The target is the ribonuclease P protein component.

Target sequence: MTSLTPARIRGSAHYRLRGTGAFEAVFRAGRRIDGRFLQLVAAPALRSPGRVGYVIGGKAIPRAVDRNRLRRRLRETLRAARPAIAIYDVIVRVKGAVATGEIHAAAAEGPVLVEKLLAARIP

Starting binder sequence: SKRELGEEILKILKKAQESGDGLKEAAEEALSLLKKAGYDVEPDDAEDDEDAVDELALIVFSIMYDQ

A model of the two together, with the target as the first chain:
Amino acid sequence: MTSLTPARIRGSAHYRLRGTGAFEAVFRAGRRIDGRFLQLVAAPALRSPGRVGYVIGGKAIPRAVDRNRLRRRLRETLRAARPAIAIYDVIVRVKGAVATGEIHAAAAEGPVLVEKLLAARIP
Amino acid sequence: SKRELGEEILKILKKAQESGDGLKEAAEEALSLLKKAGYDVEPDDAEDDEDAVDELALIVFSIMYDQ
Repeated sequence: MTSLTPARIRGSAHYRLRGTGAFEAVFRAGRRIDGRFLQLVAAPALRSPGRVGYVIGGKAIPRAVDRNRLRRRLRETLRAARPAIAIYDVIVRVKGAVATGEIHAAAAEGPVLVEKLLAARIP
Repeated sequence: SKRELGEEILKILKKAQESGDGLKEAAEEALSLLKKAGYDVEPDDAEDDEDAVDELALIVFSIMYDQ
């Protein structure tokens, strides 16, 4: 074993927002950016790098396979937005029902909402 | 109110997170209280009890700040 490694090492756990205090800080003070299916809530990161949480509930998307599809697409969106997005702690939440046939449309909102966040100044 | 319910549930979850004790029980109690109050909550499978507590805390905050 022992190869020195590939140029990139990535893991979702490294960027996961953790702890009720961190969640509270984002929800209380965060700027909300709404799409049809998704909402981003974003606040200046409490510590570098900023991290991401996801609220993808079973009422909104009953099938686990669909929730996992959306979560994977959203993780890729947030990953692709780094390092620019990493000045924020971000929570991505699904606002209402998303049918199986609408998962792609919901996922496509991710880049749009991220672009809106990055174009705006957060005080 | 949903704010009062949310604060009660978060107190339970925070206590468990701070002590490291009873994480699974706290998550189960949080879920039970949400369902009793009429919230149709289906958390995803968690990797461990700490993740379960975090997921329920996120759900509670999402409910409290839903606009």

All structures and effects described here are computed predictions, not laboratory measurements.

## Mutant 1: position 10

Replacing Leu10 with Gln in the binder's first helix has a negative predicted effect. Leucine only grazes target Thr20, and glutamine finds no lasting partner. Nearby, binder Lys14 and Gln17 lose their hold on target Thr20 and Glu24, so leucine may help position this helix. The starting design remains the template, the best design so far, on which each new mutant is built.

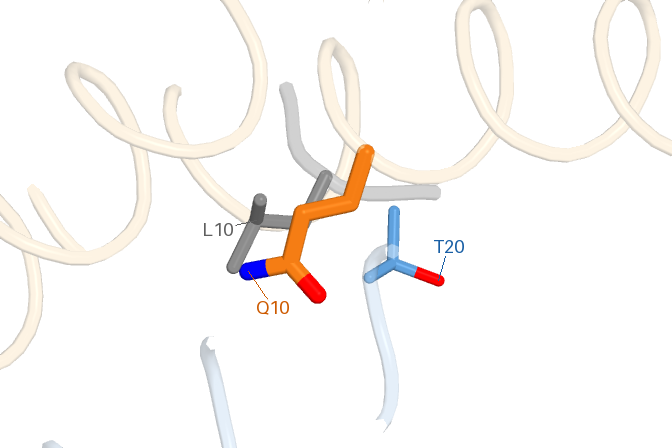
Leu10 to Gln beside target Thr20, with the old side chain gray, the new one orange and target residues blue. These views use one predicted model apiece and draw its polar contacts as dashes; some don't hold up in repeat predictions, and the text doesn't count them.

## Mutant 2: positions 40 and 62

Asp40 to Asn comes with Ser62 to Leu, and the predicted effect is negative. Loop residue 40 shifts its contact from target Lys59 to Gly58. In the third helix, Leu62 lies against target Phe27, Val55 and Arg93 but cannot keep serine's hydrogen bond to that arginine. Either replacement could be responsible.

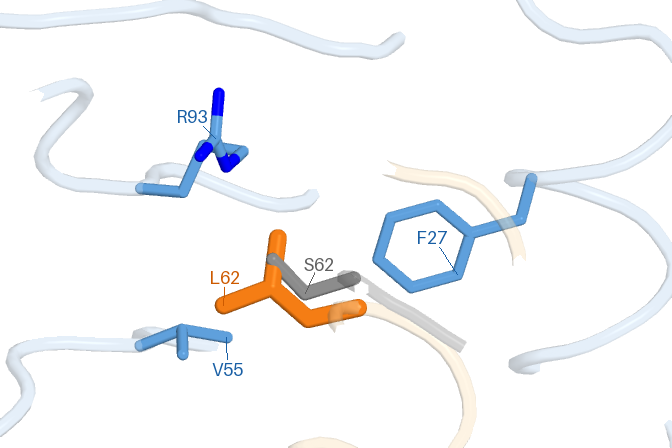
Ser62 to Leu, with target Phe27, Val55 and Arg93.

## Mutant 3: positions 10 and 65

For Leu10 to Lys with Tyr65 to Lys, the predicted effect is negative. Tyrosine's broad ring rests on target Phe27 and Arg28, whereas lysine keeps only Phe27. Lys10 has no stable partner, and the same first-helix contacts disappear as in mutant 1, so both replacements may contribute.

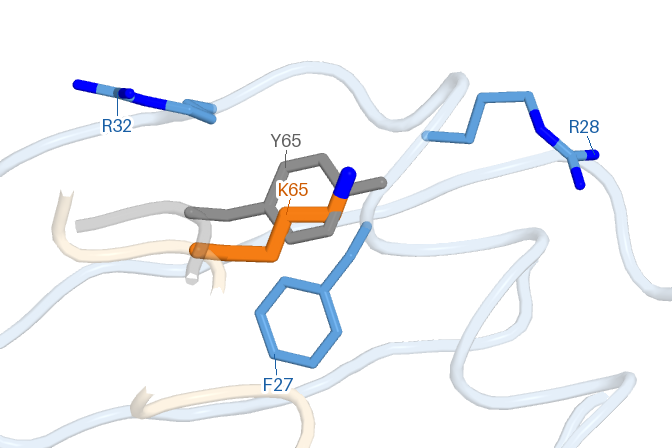
Tyr65 to Lys, with target Phe27, Arg28 and Arg32.

## Mutant 4: positions 54 and 62

Together, Asp54 to Ser and Ser62 to Asp have a negative predicted effect. Asp54 forms a salt bridge with target Arg18, hydrogen-bonds to the Gly19 backbone and touches Phe23; the shorter, neutral serine hardly reaches them. Asp62 gains a salt bridge with target Arg93, but brings charge against nonpolar Phe27 and Val55, which may also be costly.

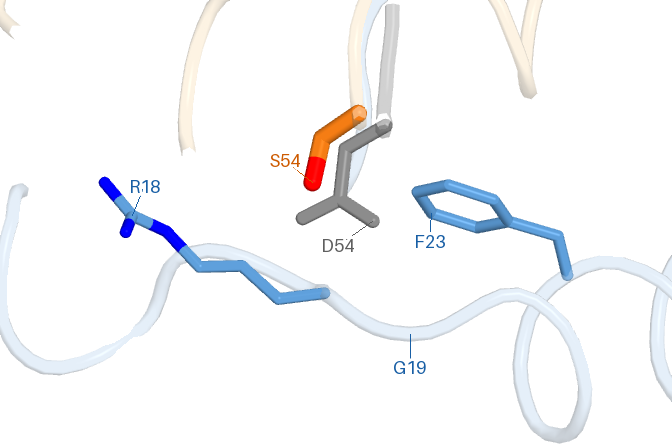
Asp54 to Ser, with target Arg18, Gly19 and Phe23.

## Mutant 5: position 51

The predicted effect of Asp51 to Asn is neutral, and the template stays. This third-helix residue trades salt bridges with target Arg16 and Arg18 for a hydrogen bond to Arg18, suggesting that its charge is dispensable. Binder Lys14 and Gln17 again lose their polar contacts, so those losses alone probably do not explain the earlier setbacks.

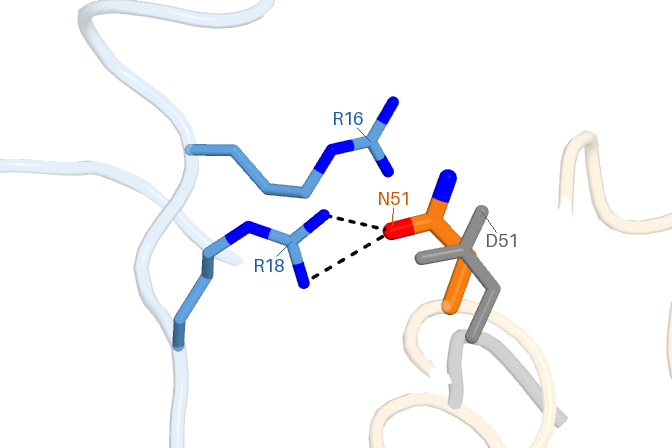
Asp51 to Asn, with target Arg16 and Arg18.

## Mutant 6: position 61

Phe61 to Ala has a positive predicted effect, and this mutant becomes the template. The ring on the third helix spans target Thr20, Phe23, Glu24 and Phe27, while alanine touches only Phe27, so local contacts do not explain the gain. Elsewhere, binder Leu10 settles on target Thr20 and binder Asp40 makes a backbone hydrogen bond with target Gly58, although binder Asp51 releases target Arg16. The smaller side chain may let the binder seat itself differently.

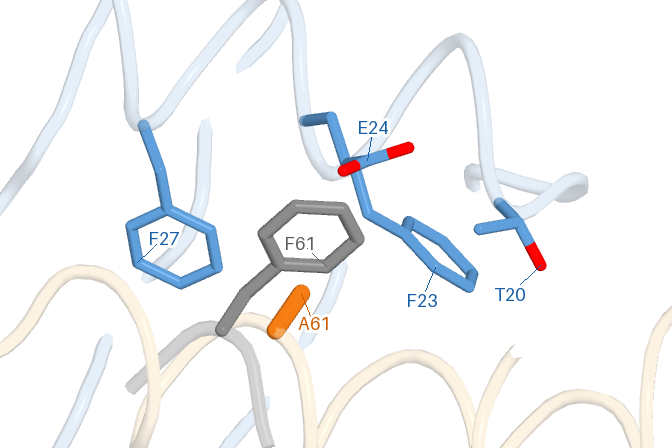
Phe61 to Ala, with target Thr20, Phe23, Glu24 and Phe27.

## Mutant 7: position 44

With Asp44 to Asn in the loop, the predicted effect is negative. Aspartate pairs with target Arg67 and Arg71; asparagine, similar in size but uncharged, merely brushes Arg67. New salt bridges from binder Glu42 and Asp51 apparently fail to compensate. Charge seems to matter more here than at position 51.

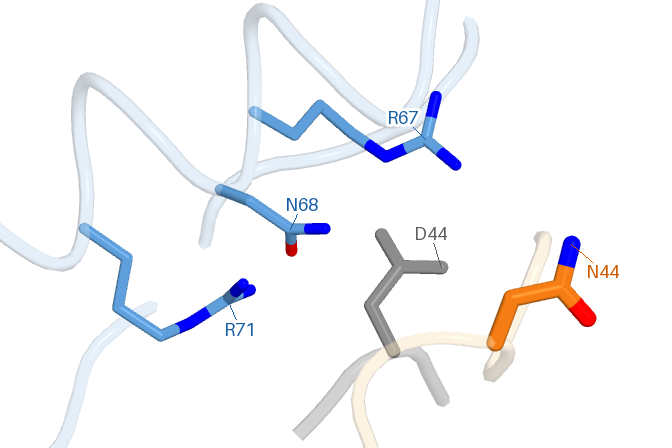
Asp44 to Asn, with target Arg67, Asn68 and Arg71.

## Mutant 8: positions 45 and 54

Combining Asp45 to Tyr with Asp54 to Val gives a strongly negative predicted effect. In the template, loop residue Asp45 forms salt bridges with target Arg16 and Arg75, while binder Asp54 hydrogen-bonds to the backbone of target Gly19. Losing these carboxylates plausibly removes important anchors, but the mutant cannot be placed reliably on the target, so its contacts are unknown.

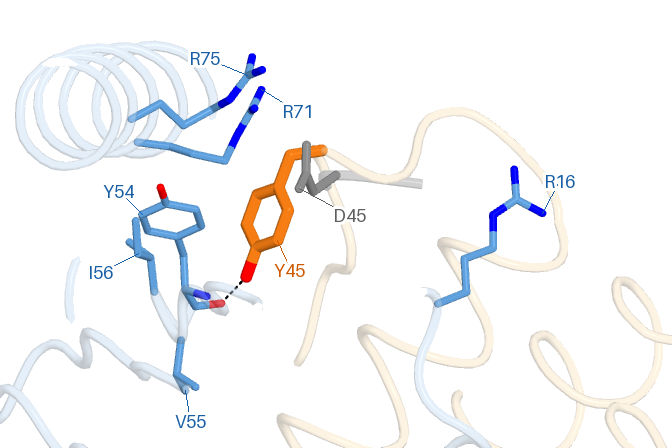
Asp45 to Tyr, with target residues including Arg16, Arg71 and Arg75.

## Mutant 9: positions 61 and 65

Ala61 to Phe is paired with Tyr65 to Arg, and the predicted effect is strongly negative. Phe61 recovers its original contacts, undoing the favorable replacement of mutant 6. Arg65 gives up tyrosine's hydrogen bonds to target Glu24 and Arg28 and sits near target Arg32, where repulsion between positive charges probably adds to the cost.

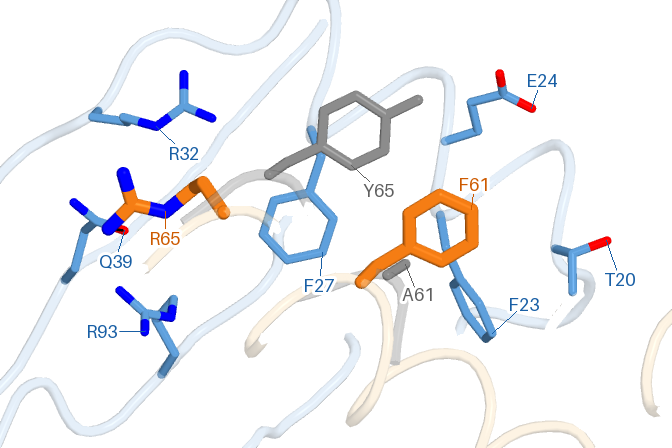
Ala61 to Phe and Tyr65 to Arg, with target residues including Phe23, Glu24, Phe27 and Arg32.

## Mutant 10: position 42

Glu42 to Thr is neutral in its predicted effect and is not kept. Either side chain only skims target Arg67, consistent with a loop position at the edge of the interface.

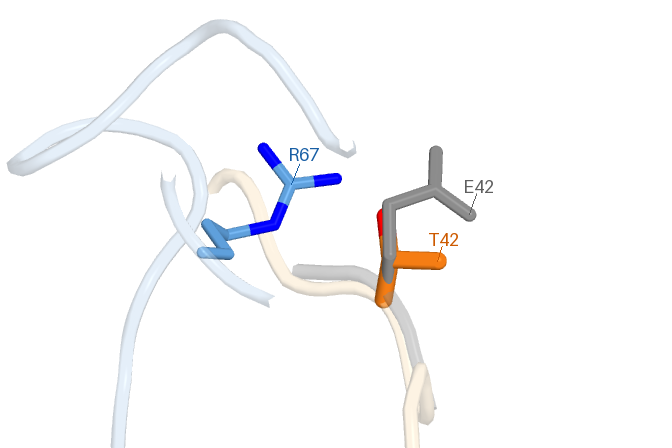
Glu42 to Thr beside target Arg67.

## Mutant 11: position 48

Asp48 to Asn has essentially no predicted effect, leaving the template unchanged. Neither residue makes a persistent contact with the target, and the loop appears to tolerate losing this charge.

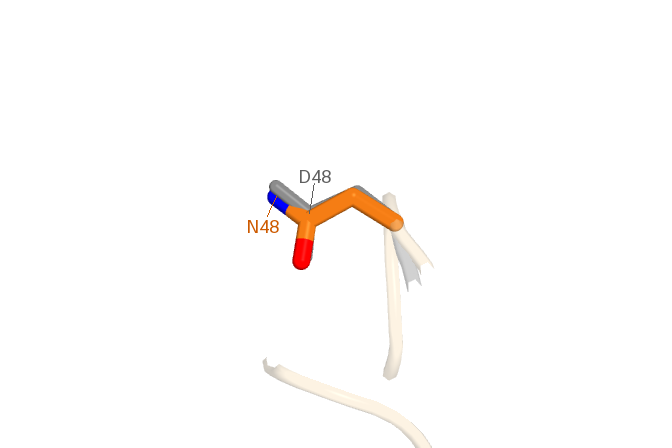
Asp48 to Asn, with no target residue near enough to show.

## Mutant 12: position 55

Shortening a third-helix side chain, Glu55 to Asp, has a negative predicted effect. The salt bridge with target Arg16 survives, but binder Lys14 loses target Thr20 and binder Asp40 loses target Gly58. Holding the bridge with a shorter side chain may pull the binder out of position.

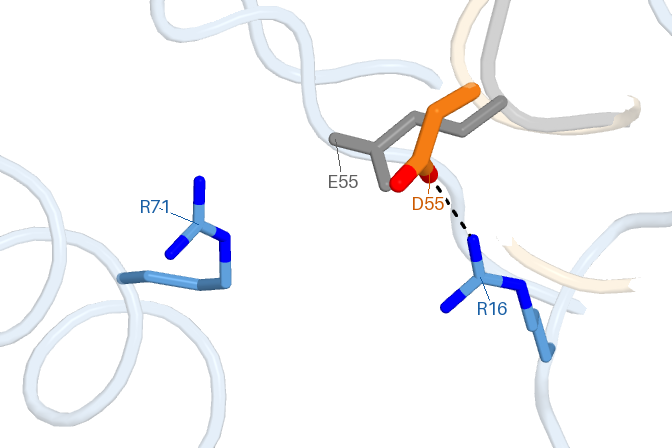
Glu55 to Asp, with target Arg16 and Arg71.

## Mutant 13: positions 40 and 61

The predicted effect of Asp40 to Val with Ala61 to Phe is positive, and both replacements enter the template. Like aspartate, valine lies against target Gly58 and Lys59, and it keeps the backbone hydrogen bond to Gly58, though not that to Lys59. Phe61 again covers target Thr20, Phe23, Glu24 and Phe27.

Restoring Phe61 alone would simply recreate the starting design, so the gain depends on Val40. Its branched, nonpolar side chain may steady the loop or fit better along the hydrocarbon part of target Lys59.

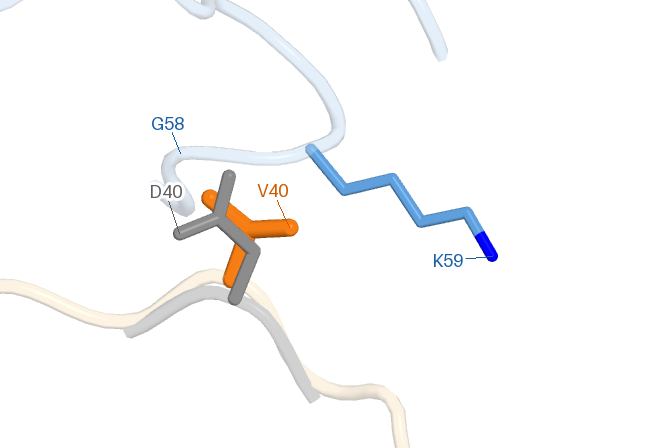
Asp40 to Val, with target Gly58 and Lys59.

## Mutant 14: position 48

Asp48 to Tyr produces a large negative predicted effect. Neither residue holds the target directly, yet binder Asp44 loses its salt bridge to target Arg67, and binder Asp45 loses its bonds to target Arg16. Since asparagine is tolerated here, the likelier cause is a bulky ring disturbing the loop, rather than the missing charge.

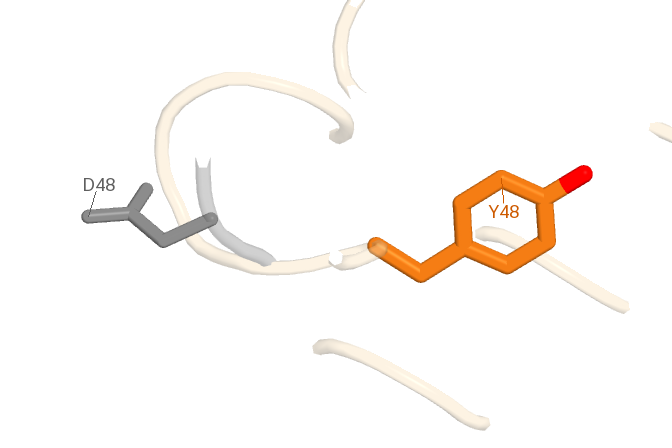
Asp48 to Tyr, with the old binder overlaid on the new pose and no target residue near enough to show.

## Mutant 15: position 42

For Glu42 to Asp, the predicted effect is neutral, and the template stands. A glancing contact with target Arg67 becomes a salt bridge, which may add little because binder Asp44 already pairs with that arginine.

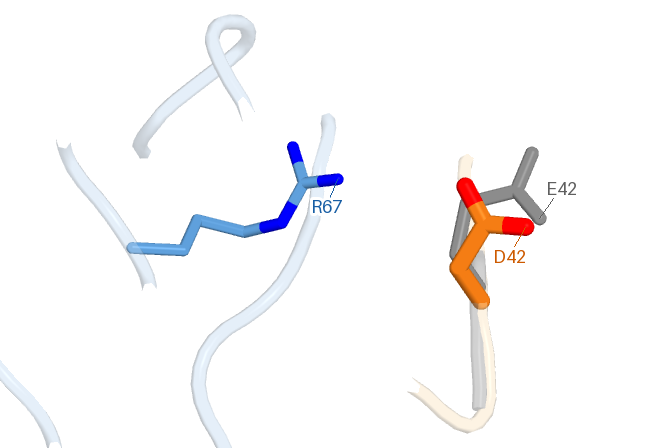
Glu42 to Asp beside target Arg67.

## Mutant 16: positions 42 and 45

Glu42 to Thr and Asp45 to Gln jointly have a negative predicted effect. Thr42 hydrogen-bonds to the backbone of target Gly58, while binder Val40 loses its own bond there. Gln45 still touches target Arg71 and hydrogen-bonds to Arg75, but the salt bridges with Arg16 and Arg75 are gone. Thr42 alone is neutral on the previous template, which points toward the lost charge at position 45 without proving it.

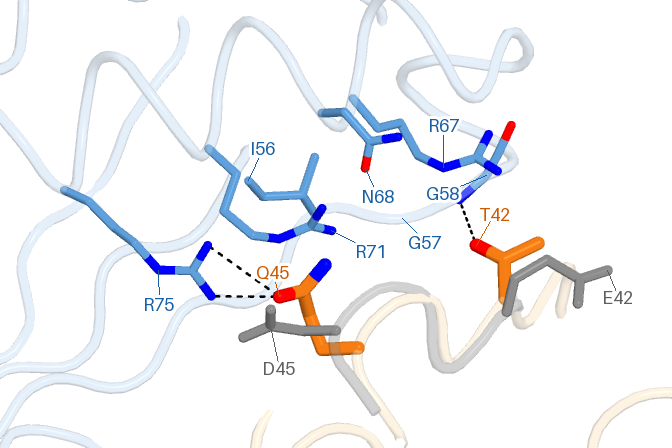
Glu42 to Thr and Asp45 to Gln, with target residues including Gly58, Arg67, Arg71 and Arg75.

## What the predictions favor

The best design overall is mutant 13: SKRELGEEILKILKKAQESGDGLKEAAEEALSLLKKAGYVVEPDDAEDDEDAVDELALIVFSIMYDQ

It differs from the start only by Asp40 to Val, yet the predicted effect relative to the start is strongly positive, and the interface is modelled with confidence.

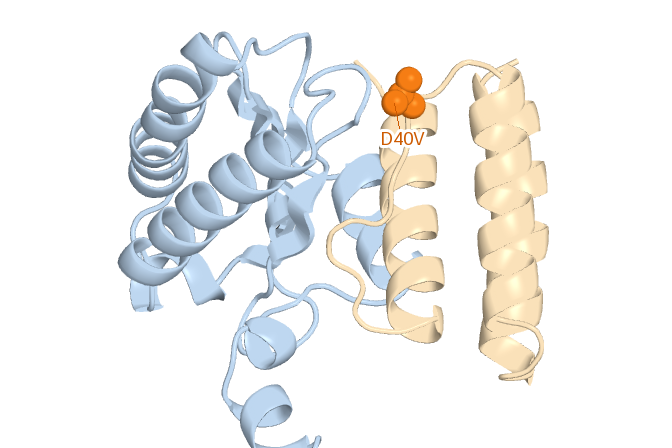
The final complex, with the target pale blue, the binder pale orange and the changed side chain, Val40, as orange spheres.

The predictions favor a binder loop that presents Val40 to target Gly58 and Lys59, and the acidic Asp44 and Asp45 to target Arg16, Arg67, Arg71 and Arg75. On the third helix, they favor nonpolar Ala57 and Leu58 against the patch formed by target Phe23, Phe27, Val55 and Ile91, though this rests on contacts alone, as does the pairing of binder Asp66 with target Arg93. Binder Phe61 also covers part of the patch, but a ring may be optional: alanine does better alongside Asp40 and is untested with Val40.

Around this core, the favored binder residues are Asp54 for the backbone of target Gly19, the longer acid Glu55 for target Arg16, small polar Ser62 for target Arg93 and aromatic Tyr65 for target Phe27 and Arg28. The evidence for positions 45, 54, 62 and 65 comes only from paired replacements. Binder positions 42 and 51 tolerate modest polar changes. The predictions argue against neutralizing Asp44 or Asp45, making position 10 polar, putting a bulky ring at position 48, or bringing positive charge to position 65 on this arginine-rich target surface.